# Designing a Minibinder against a DUF3127 Domain, One Variant at a Time

The target is a DUF3127 domain-containing protein from an unclassified *Prevotella*.

Target sequence: MDNLKVKKIMPLQTGVSERGEWKSREVILEEIDERIQYPNQYLVRFTADRVNLVDSIKEGDTVSCHWSSRVREYRTKDGREMAAQELNGWGVKKENV

Starting binder: SSWLYEAIRENLRMLLEEYRDHPDDYDYYIDFLEQMRDAIRQDGLSEEERRRALAMVEAAIALLKQGDPAAFAVIRAFLNQ

The two are predicted to dock like this:
């Protein structure tokens, strides 16, 4: 998807699992339309070494971004079935405007 | 080559590094390649780039599902093009 504003770059998250150190970073991207108060927004998650891609962008940039879309199903502690939309980022590039 | 094609190649290099450190995590690599297959269908690839990337990804997924590490040789061959 092209022509997205970097609205916010969330803090880097890190931890240690059975696979070793993990890291992730989320970015809020927003469609650009000056006539609309609340354009469509996308929460894109970059994980592992793909976190390094976020270093090439800053808040306020116009970017192109590619993601894979997955639905993660899970069950709450009280047994309710839930689903979350996940956008897994694997490419982001500052646009020349 | 398109910036999408270079992003695919960089993600495959990252995958090979992860495989070196976690050589038995085949379910993770299958899921990663299945996500990449979906991404290859997006705009920004030439017909030739898409055909090459799809051929590689489908072959690698099939080999991984058989438990065959030759999948990573297929990936390396693609990166050497």
């Amino acid at each position: 998807m092209d022509n997205l504003k970097v609205k916010k770059i969330m803090p880097l998250q890190t931890g240690v699992s059975e696979r070793g150190e993990w890291k992730s970073r989320e970015v809020i991207l927003e469609e650009i339309d000056e006539r609309i108060q609340y354009p469509n927004q996308y929460l894109v998650r970059f994980t592992a070494d793909r976190v390094n891609l976020v270093d090439s962008i800053k808040e306020g940039d116009t970017v192109s971004c590619h993601w894979s879309s997955r639905v993660r199903e899970y069950r709450t502690k009280d047994g309710r079935e839930m689903a979350a939309q996940e956008l897994n980022g694997w490419g982001v590039k500052k646009e020349n405007v | 080559s398109s910036w999408l094609y270079e992003a695919i190649r960089e993600n495959l290099r990252m995958l090979l590094e992860e495989y070196r450190d976690h050589p038995d995590d085949y379910d993770y690599y299958i899921d990663f390649l299945e996500q990449m297959r979906d991404a290859i269908r997006q705009d920004g690839l030439s017909e030739e780039e898409r055909r090459r990337a799809l051929a590689m990804v489908e072959a690698a997924i099939a080999l991984l599902k058989q438990g065959d590490p030759a999948a990573f040789a297929v990936i390396r061959a693609f990166l050497n093009q």

Every structure and every verdict on binding below is computed, drawn from modelled complexes and how favorable their interfaces look; nothing here has been measured.

## Variant 1: N11Q

The first variant carries a single substitution, N11Q, in the binder's first helix, and the prediction is an impaired binder compared with the parent, here the starting design. In the parent, Asn11 rests against the target's Arg50 and Trp90, and its side chain hydrogen-bonds to the backbone of Trp90. Gln11 keeps the same amide group on a longer side chain, but the model cannot place it with confidence, so none of those contacts can be counted on. A likely reason is that the extra length and flexibility cost the amide its settled position. The parent remains the starting design.

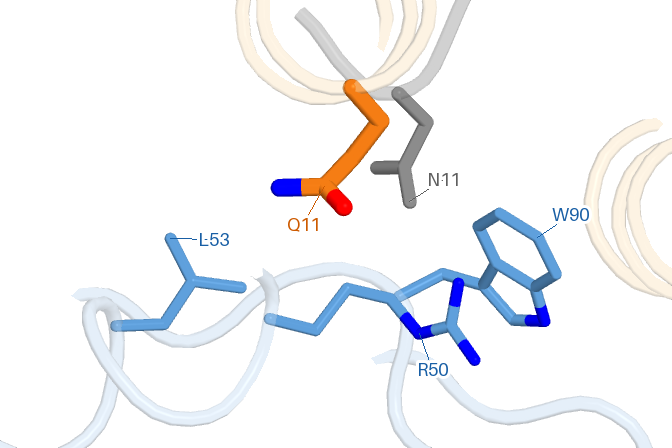
Close-up of N11Q near the target's Arg50, Leu53 and Trp90, with the old side chain in gray, the new one in orange and the target's residues in blue. The close-ups each come from a single predicted structure, whose polar contacts are dashed; the discussion ignores those that don't recur across predictions.

## Variant 2: M14F/D38S

This variant pairs M14F, in helix 1, with D38S, in helix 2, and its predicted effect on binding is null: it comes out about level with the parent. Met14 lies against the target's Asp49 and Arg50, and Phe14 does the same. Asp38 forms a salt bridge with the target's Arg70, whereas Ser38, which has no charge, makes no lasting contact with the target. Elsewhere, the binder's Asn11 gains a hydrogen bond to the target's Arg50. That gain may offset the lost salt bridge, though the pair cannot show how the effects divide. The parent does not change.

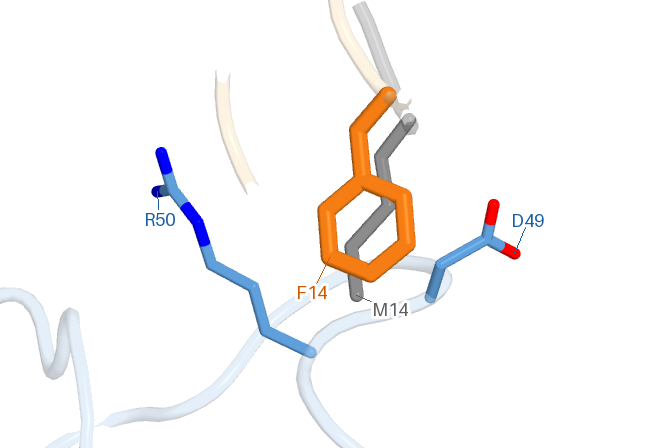
Close-up of M14F beside the target's Asp49 and Arg50.

## Variant 3: L4F

With L4F introduced near the start of helix 1, the predicted affinity of the binder for the target rises. Leu4 touches the target's His66 and Trp90; Phe4 keeps the contact with His66 but not the one with Trp90. Two hydrogen bonds appear elsewhere: one from the binder's Asn11 to the target's Arg50, and one from the backbone of the binder's Asp43 to the target's His66. The substitution stands alone, so the gain belongs to it, directly or through these shifts. An aromatic ring plausibly suits the neighborhood of His66 better than a branched aliphatic chain. This variant becomes the new parent.

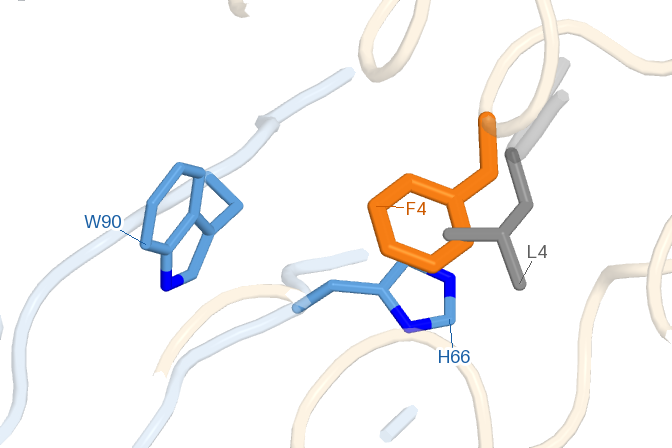
Close-up of L4F beside the target's His66 and Trp90.

## Variant 4: E10K/N11V

Here two neighbors in helix 1 change together, E10K and N11V, and per the model, binding moves far upward relative to the parent. Glu10 has no steady contact with the target, while Lys10 reaches the target's Leu53, presumably with the greasy part of its chain. Asn11 gives up its hydrogen bonds to Arg50 and to the backbone of Trp90, yet Val11 still sits against both of those target residues. The binder's Phe4 now also touches Trp90, and its Phe32 touches Arg50. A compact nonpolar side chain may suit the surface of Trp90 better than an amide, but the two substitutions are not separated. Both are carried forward in the new parent.

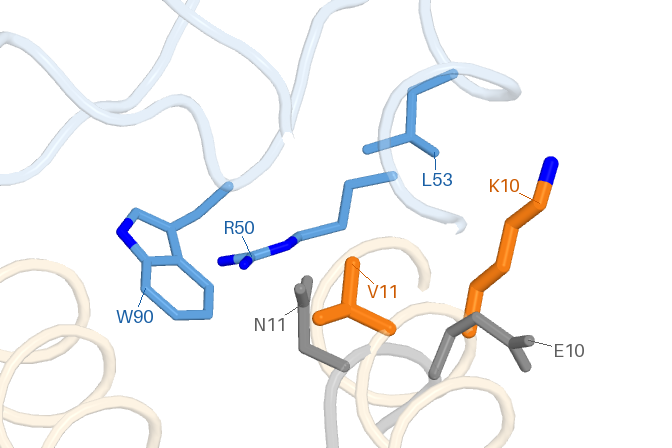
Close-up of N11V and E10K near the target's Arg50, Leu53 and Trp90.

## Variant 5: W3T/A39T

W3T, near the start of helix 1, is combined with A39T, in helix 2, and the predicted binding is greatly weakened relative to the parent. Trp3 covers a broad patch of the target: Ser64, His66, Gly91, Val92 and Lys93. Ala39 is a small residue resting against the target's Trp90. Neither threonine is placed with confidence in the model, so both sets of contacts are in doubt. Threonine is far too small to cover what tryptophan covers, which probably accounts for part of the loss, but the share due to position 39 is unknown. The parent stays as it is.

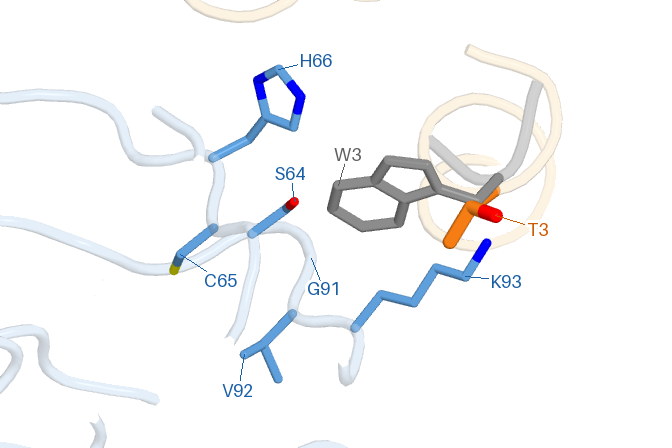
Close-up of W3T, with the variant laid onto the earlier design's pose, near the target's Ser64, Cys65, His66, Gly91, Val92 and Lys93.

## Variant 6: A7M/D43G

Scoring A7M, in helix 1, together with D43G, in the loop after helix 2, suggests better binding to the target than the parent achieves. Ala7 makes only marginal contact with the target's Trp90 and Gly91. Met7 reaches further, settling against Leu53 and Gly91. At position 43 little changes, since both Asp43 and Gly43 make only slight contact with the target's His66. Elsewhere, the binder's Glu18 forms a salt bridge with the target's Arg19, and its Gln35 comes to rest on Ser68. The longer nonpolar side chain at position 7 is a reasonable source of the gain, though D43G cannot be excluded. Both substitutions enter the new parent.

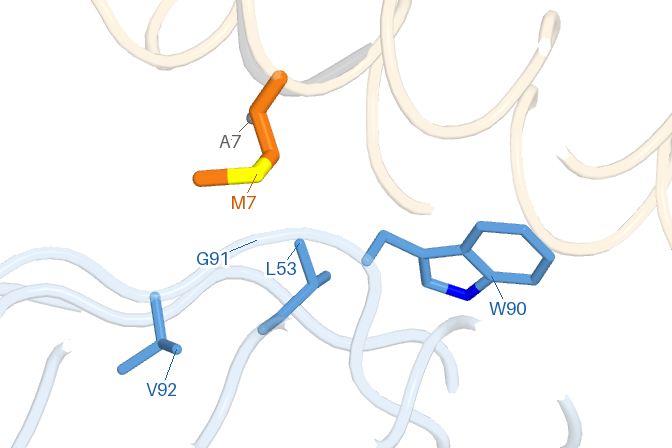
Close-up of A7M near the target's Leu53, Trp90, Gly91 and Val92.

## Variant 7: E18Q

The E18Q variant, changed at one position toward the end of helix 1, is predicted to be an impaired binder relative to the parent. Glu18 forms a salt bridge with the target's Arg19. Gln18 is similar in size but uncharged, and it makes only passing contact with that arginine. The binder's His22, in the following loop, also loses its contact with Arg19. Because only the charge differs much between the two side chains, the missing electrostatic attraction is the likeliest reason. The parent is kept.

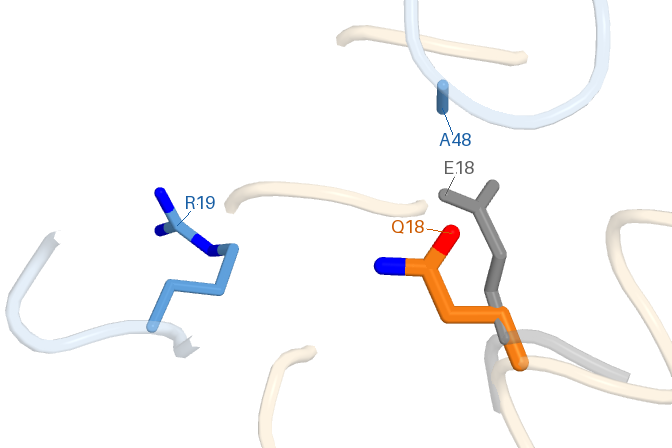
Close-up of E18Q near the target's Arg19 and Ala48.

## Variant 8: Q35E

Q35E, a lone substitution in helix 2, has an unfavorable predicted effect on binding compared with the parent. Gln35 hydrogen-bonds to the target's Ser68 and Asn88 and lies against Ser68, Arg70 and Trp90. Glu35 gains a salt bridge with Arg70 and keeps the hydrogen bond to Asn88, but loses both contacts with Ser68. The binder's Met14 also loses its contact with Arg50. One possible reason is that Arg70 already has acidic partners in the binder's Asp31 and Asp38, so another negative charge adds little. The parent is unchanged.

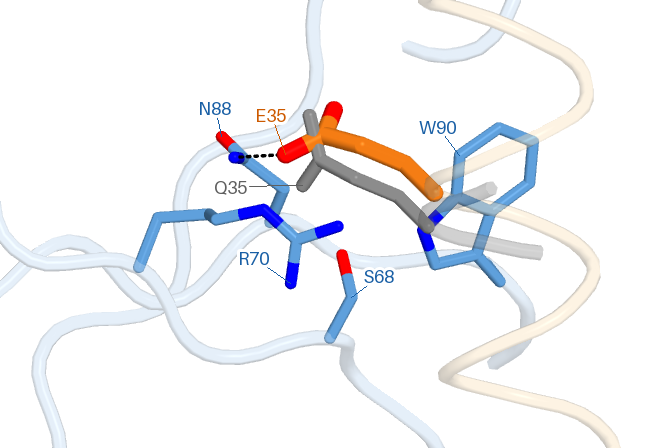
Close-up of Q35E near the target's Ser68, Arg70, Asn88 and Trp90.

## Variant 9: F4M/Q42Y

With F4M, in helix 1, and Q42Y, at the end of helix 2, introduced together, the predicted affinity falls steeply. Met4 still touches the same two target residues as Phe4, His66 and Trp90, though without an aromatic ring. Gln42 hydrogen-bonds through its side chain to the backbone of the target's Trp67; Tyr42 loses that bond and merely grazes His66. The binder's Gln35 also lets go of Ser68. The lost hydrogen bond is the clearest change, but the contacts do not show how much each substitution contributes. The parent carries on.

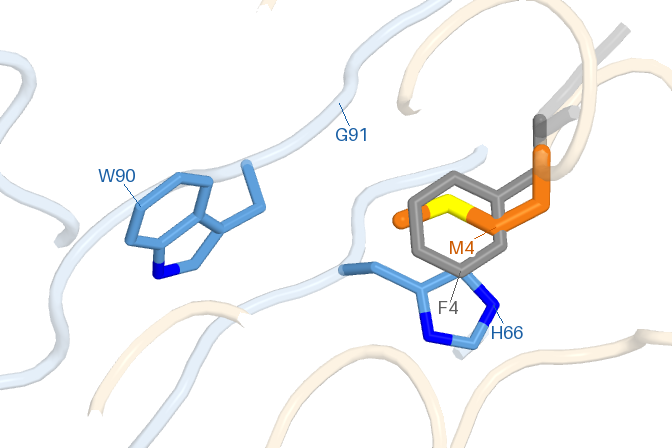
Close-up of F4M near the target's His66, Trp90 and Gly91.

## Variant 10: E18L/Y28N

E18L, in helix 1, joins Y28N, early in helix 2, and per the model, binding moves far downward relative to the parent. Both original side chains meet the target's Arg19: Glu18 through a salt bridge, Tyr28 by lying against it. Neither Leu18 nor Asn28 takes up a position the model is sure of. The variant thus removes a negative charge and an aromatic ring from around the same arginine, a plausible reason for the loss, although the two effects cannot be told apart. The parent remains in place.

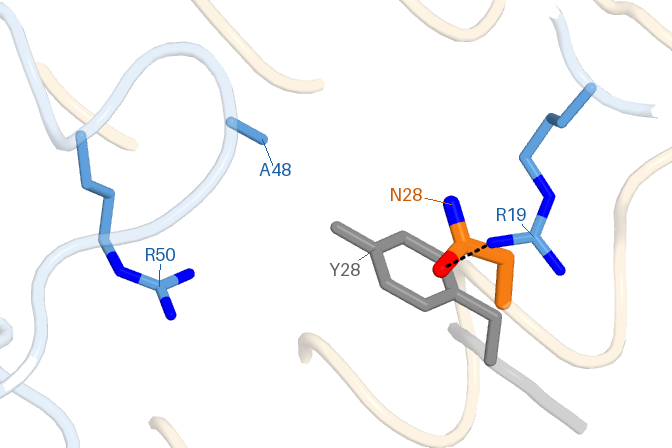
Close-up of Y28N near the target's Arg19, Ala48 and Arg50.

## Variant 11: W3K/H22Q

This variant combines W3K, in helix 1, with H22Q, in the loop between the helices, and it is predicted to bind much more weakly than the parent. Trp3 spans the target's Ser64, His66, Gly91, Val92 and Lys93, while His22 sits against Arg19. The model places neither replacement with confidence. Lys3 puts a positive charge where the target has its own Lys93, and it lacks the broad aromatic surface of tryptophan; either could hurt. What H22Q adds to the loss is not resolved. The parent is retained.

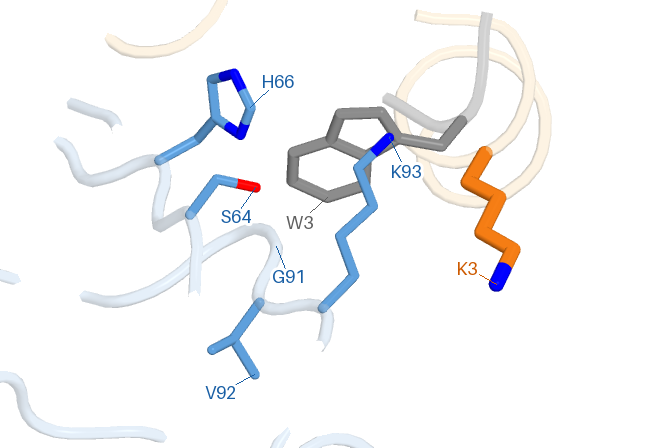
Close-up of W3K near the target's Ser64, His66, Gly91, Val92 and Lys93.

## Variant 12: V11Y/E18Y

Scoring V11Y and E18Y, both in helix 1, suggests much poorer binding to the target than the parent shows. Val11 touches the target's Arg50 and Trp90, but Tyr11 keeps only Arg50. Glu18 has its salt bridge with Arg19, which Tyr18 replaces with a hydrogen bond. Around them, the binder's Lys10, Met14 and His22 lose contacts with Leu53, Arg50 and Arg19 respectively, while Gln35, Asp38 and Gln42 gain contacts with Asn88, Ser68 and Trp67. The bulk of Tyr11 may disturb its neighbors, but the pair leaves that unproven. The parent stands.

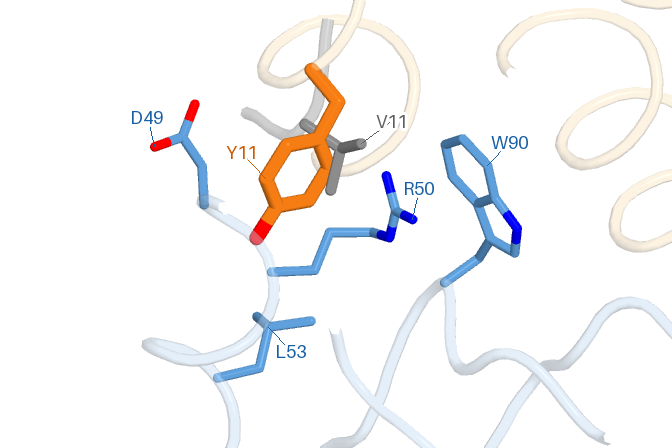
Close-up of V11Y near the target's Asp49, Arg50, Leu53 and Trp90.

## Variant 13: W3Y/A39V

The variant with W3Y, in helix 1, and A39V, in helix 2, is predicted to be a severely impaired binder beside the parent. Tyr3 is aromatic but smaller than Trp3, and it keeps only Val92 and Lys93 of the five target residues. Val39 touches more of the target than Ala39 does, adding His66, Trp67 and Ser68 to Trp90. Even so, the binder's Met7, Lys10 and Met14 lose their contacts with Gly91, Leu53 and Arg50. The reduced coverage at position 3 probably matters, with any harm from the bulkier Val39 left open. The parent is not replaced.

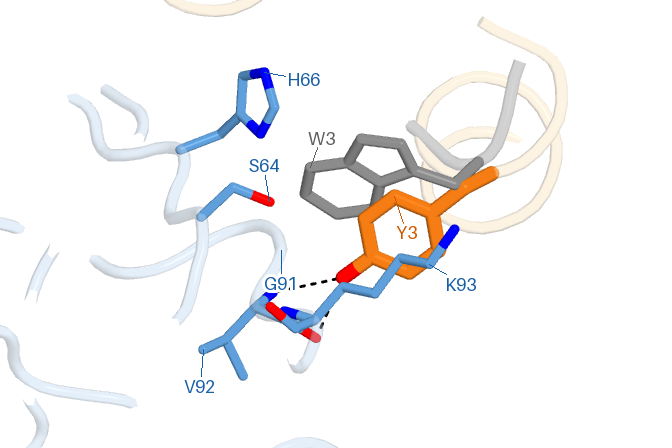
Close-up of W3Y near the target's Ser64, His66, Gly91, Val92 and Lys93.

## Variant 14: F4Y/D25N

F4Y, in helix 1, and D25N, in the loop between the helices, together have a strongly unfavorable predicted effect on binding. Tyr4 keeps the contact with the target's His66 but loses Trp90. Asn25, lacking the charge of Asp25, trades a salt bridge with Arg19 for a fleeting touch. Two further contacts vanish: the salt bridge from the binder's Asp31 to Arg70, and the hydrogen bond from Gln42 to the backbone of Trp67. The added hydroxyl and the missing charge are both plausible causes, and nothing here separates them. The parent holds.

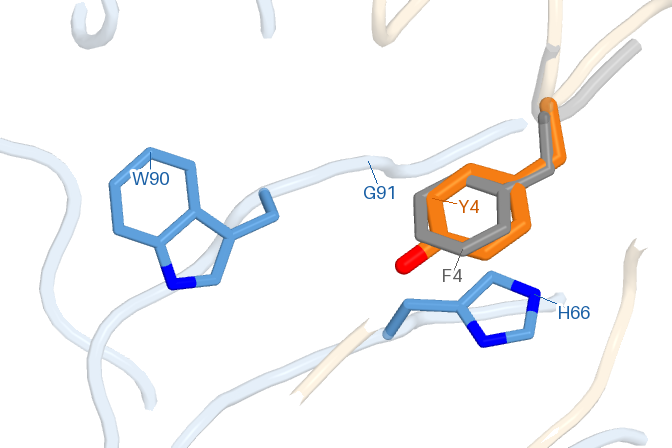
Close-up of F4Y near the target's His66, Trp90 and Gly91.

## Variant 15: F32L

With F32L alone introduced in helix 2, the predicted affinity drops by a large margin. Phe32 lies against both Arg50 and Trp90 of the target; Leu32 keeps Trp90 and loses Arg50. No other change in contacts accompanies it, so the loss can be assigned to this position. Leucine is nonpolar too, which suggests that the size and aromatic character of phenylalanine matter here, beyond its greasiness. The parent goes forward unaltered.

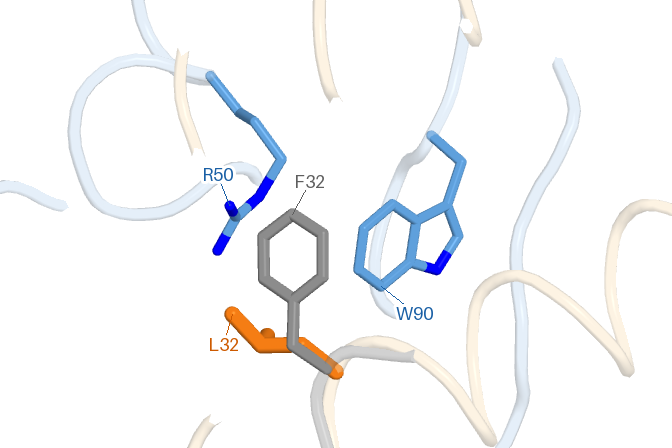
Close-up of F32L beside the target's Arg50 and Trp90.

## Variant 16: M7A/V11S

M7A and V11S shorten two side chains in helix 1, and per the model, binding relative to the parent moves far downward. Ala7 gives up Leu53 and Gly91 for slight contact with Trp90, and Ser11 keeps Trp90 but loses Arg50. The binder's Lys10, Met14 and Glu18 lose Leu53, Arg50 and the salt bridge with Arg19. A backbone hydrogen bond from Gly43 to the target's His66 is the one gain. Less nonpolar surface at both positions is a likely reason, without showing which counts more. The parent is again kept.

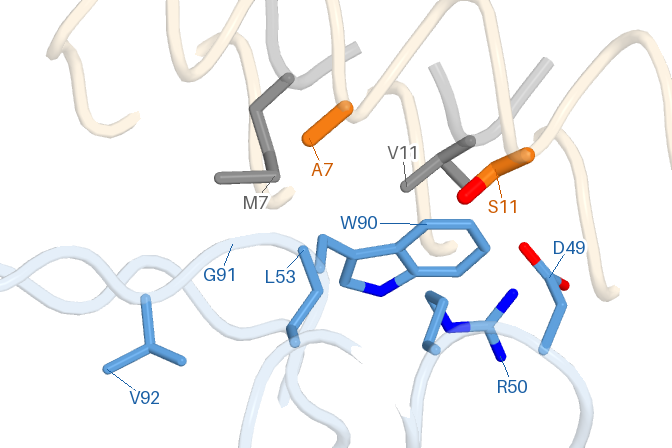
Close-up of V11S and M7A near the target's Asp49, Arg50, Leu53, Trp90, Gly91 and Val92.

## The Best Design

The overall best is the A7M/D43G variant, which also carries L4F and E10K/N11V. It is predicted to bind far better than the starting design, with a confidently modelled interface.

Best binder: SSWFYEMIRKVLRMLLEEYRDHPDDYDYYIDFLEQMRDAIRQGGLSEEERRRALAMVEAAIALLKQGDPAAFAVIRAFLNQ

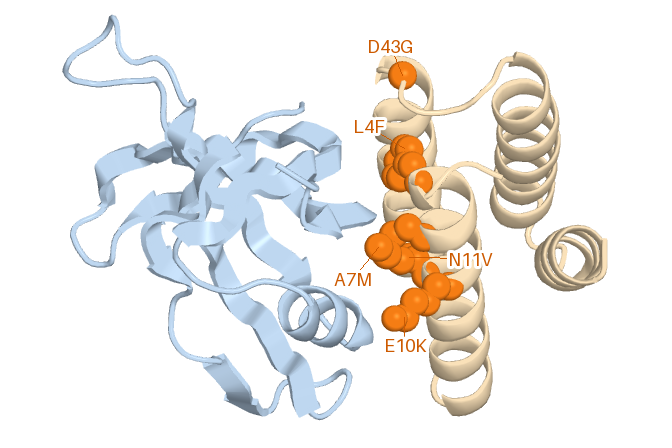
The whole final complex, with the target in pale blue, the binder in pale orange and the side chains that differ from the start as orange spheres.

## What This Target Wants from a Binder

The predictions favor a nonpolar, partly aromatic face built around the target's Trp90. Position 32 wants phenylalanine, the clearest single result, since leucine alone costs a great deal. Position 4 favors phenylalanine over leucine; methionine and tyrosine appear only in losing pairs. Position 3 favors tryptophan, with threonine, lysine and tyrosine all faring badly, though always beside a second substitution. Valine at 11, methionine at 7 and lysine at 10 belong to winning pairs, so their individual shares are uncertain. At position 11, lengthening the original asparagine to glutamine does harm by itself.

Around this face, charge should be matched. The target's Arg19 favors an acid at position 18, where neutral glutamine alone weakens the prediction. Asp25, Tyr28 and His22 also meet Arg19, but their replacements are tested only in pairs. Near Arg70, more acid is not automatically better: glutamate at 35 is worse than glutamine, which also serves Ser68 and Asn88. Gln42 is worth keeping for its hydrogen bond to the backbone of Trp67, and alanine at 39 is the safer choice, both with the doubt that pairs leave. Positions 14 and 38 look more tolerant, judging by one neutral pair in the starting design.

The things to avoid are shrinking the large side chains that cover Trp90 and its surroundings, neutralizing the acid that faces Arg19, and judging a substitution by its own contacts alone, since several losing variants also disturb their neighbors.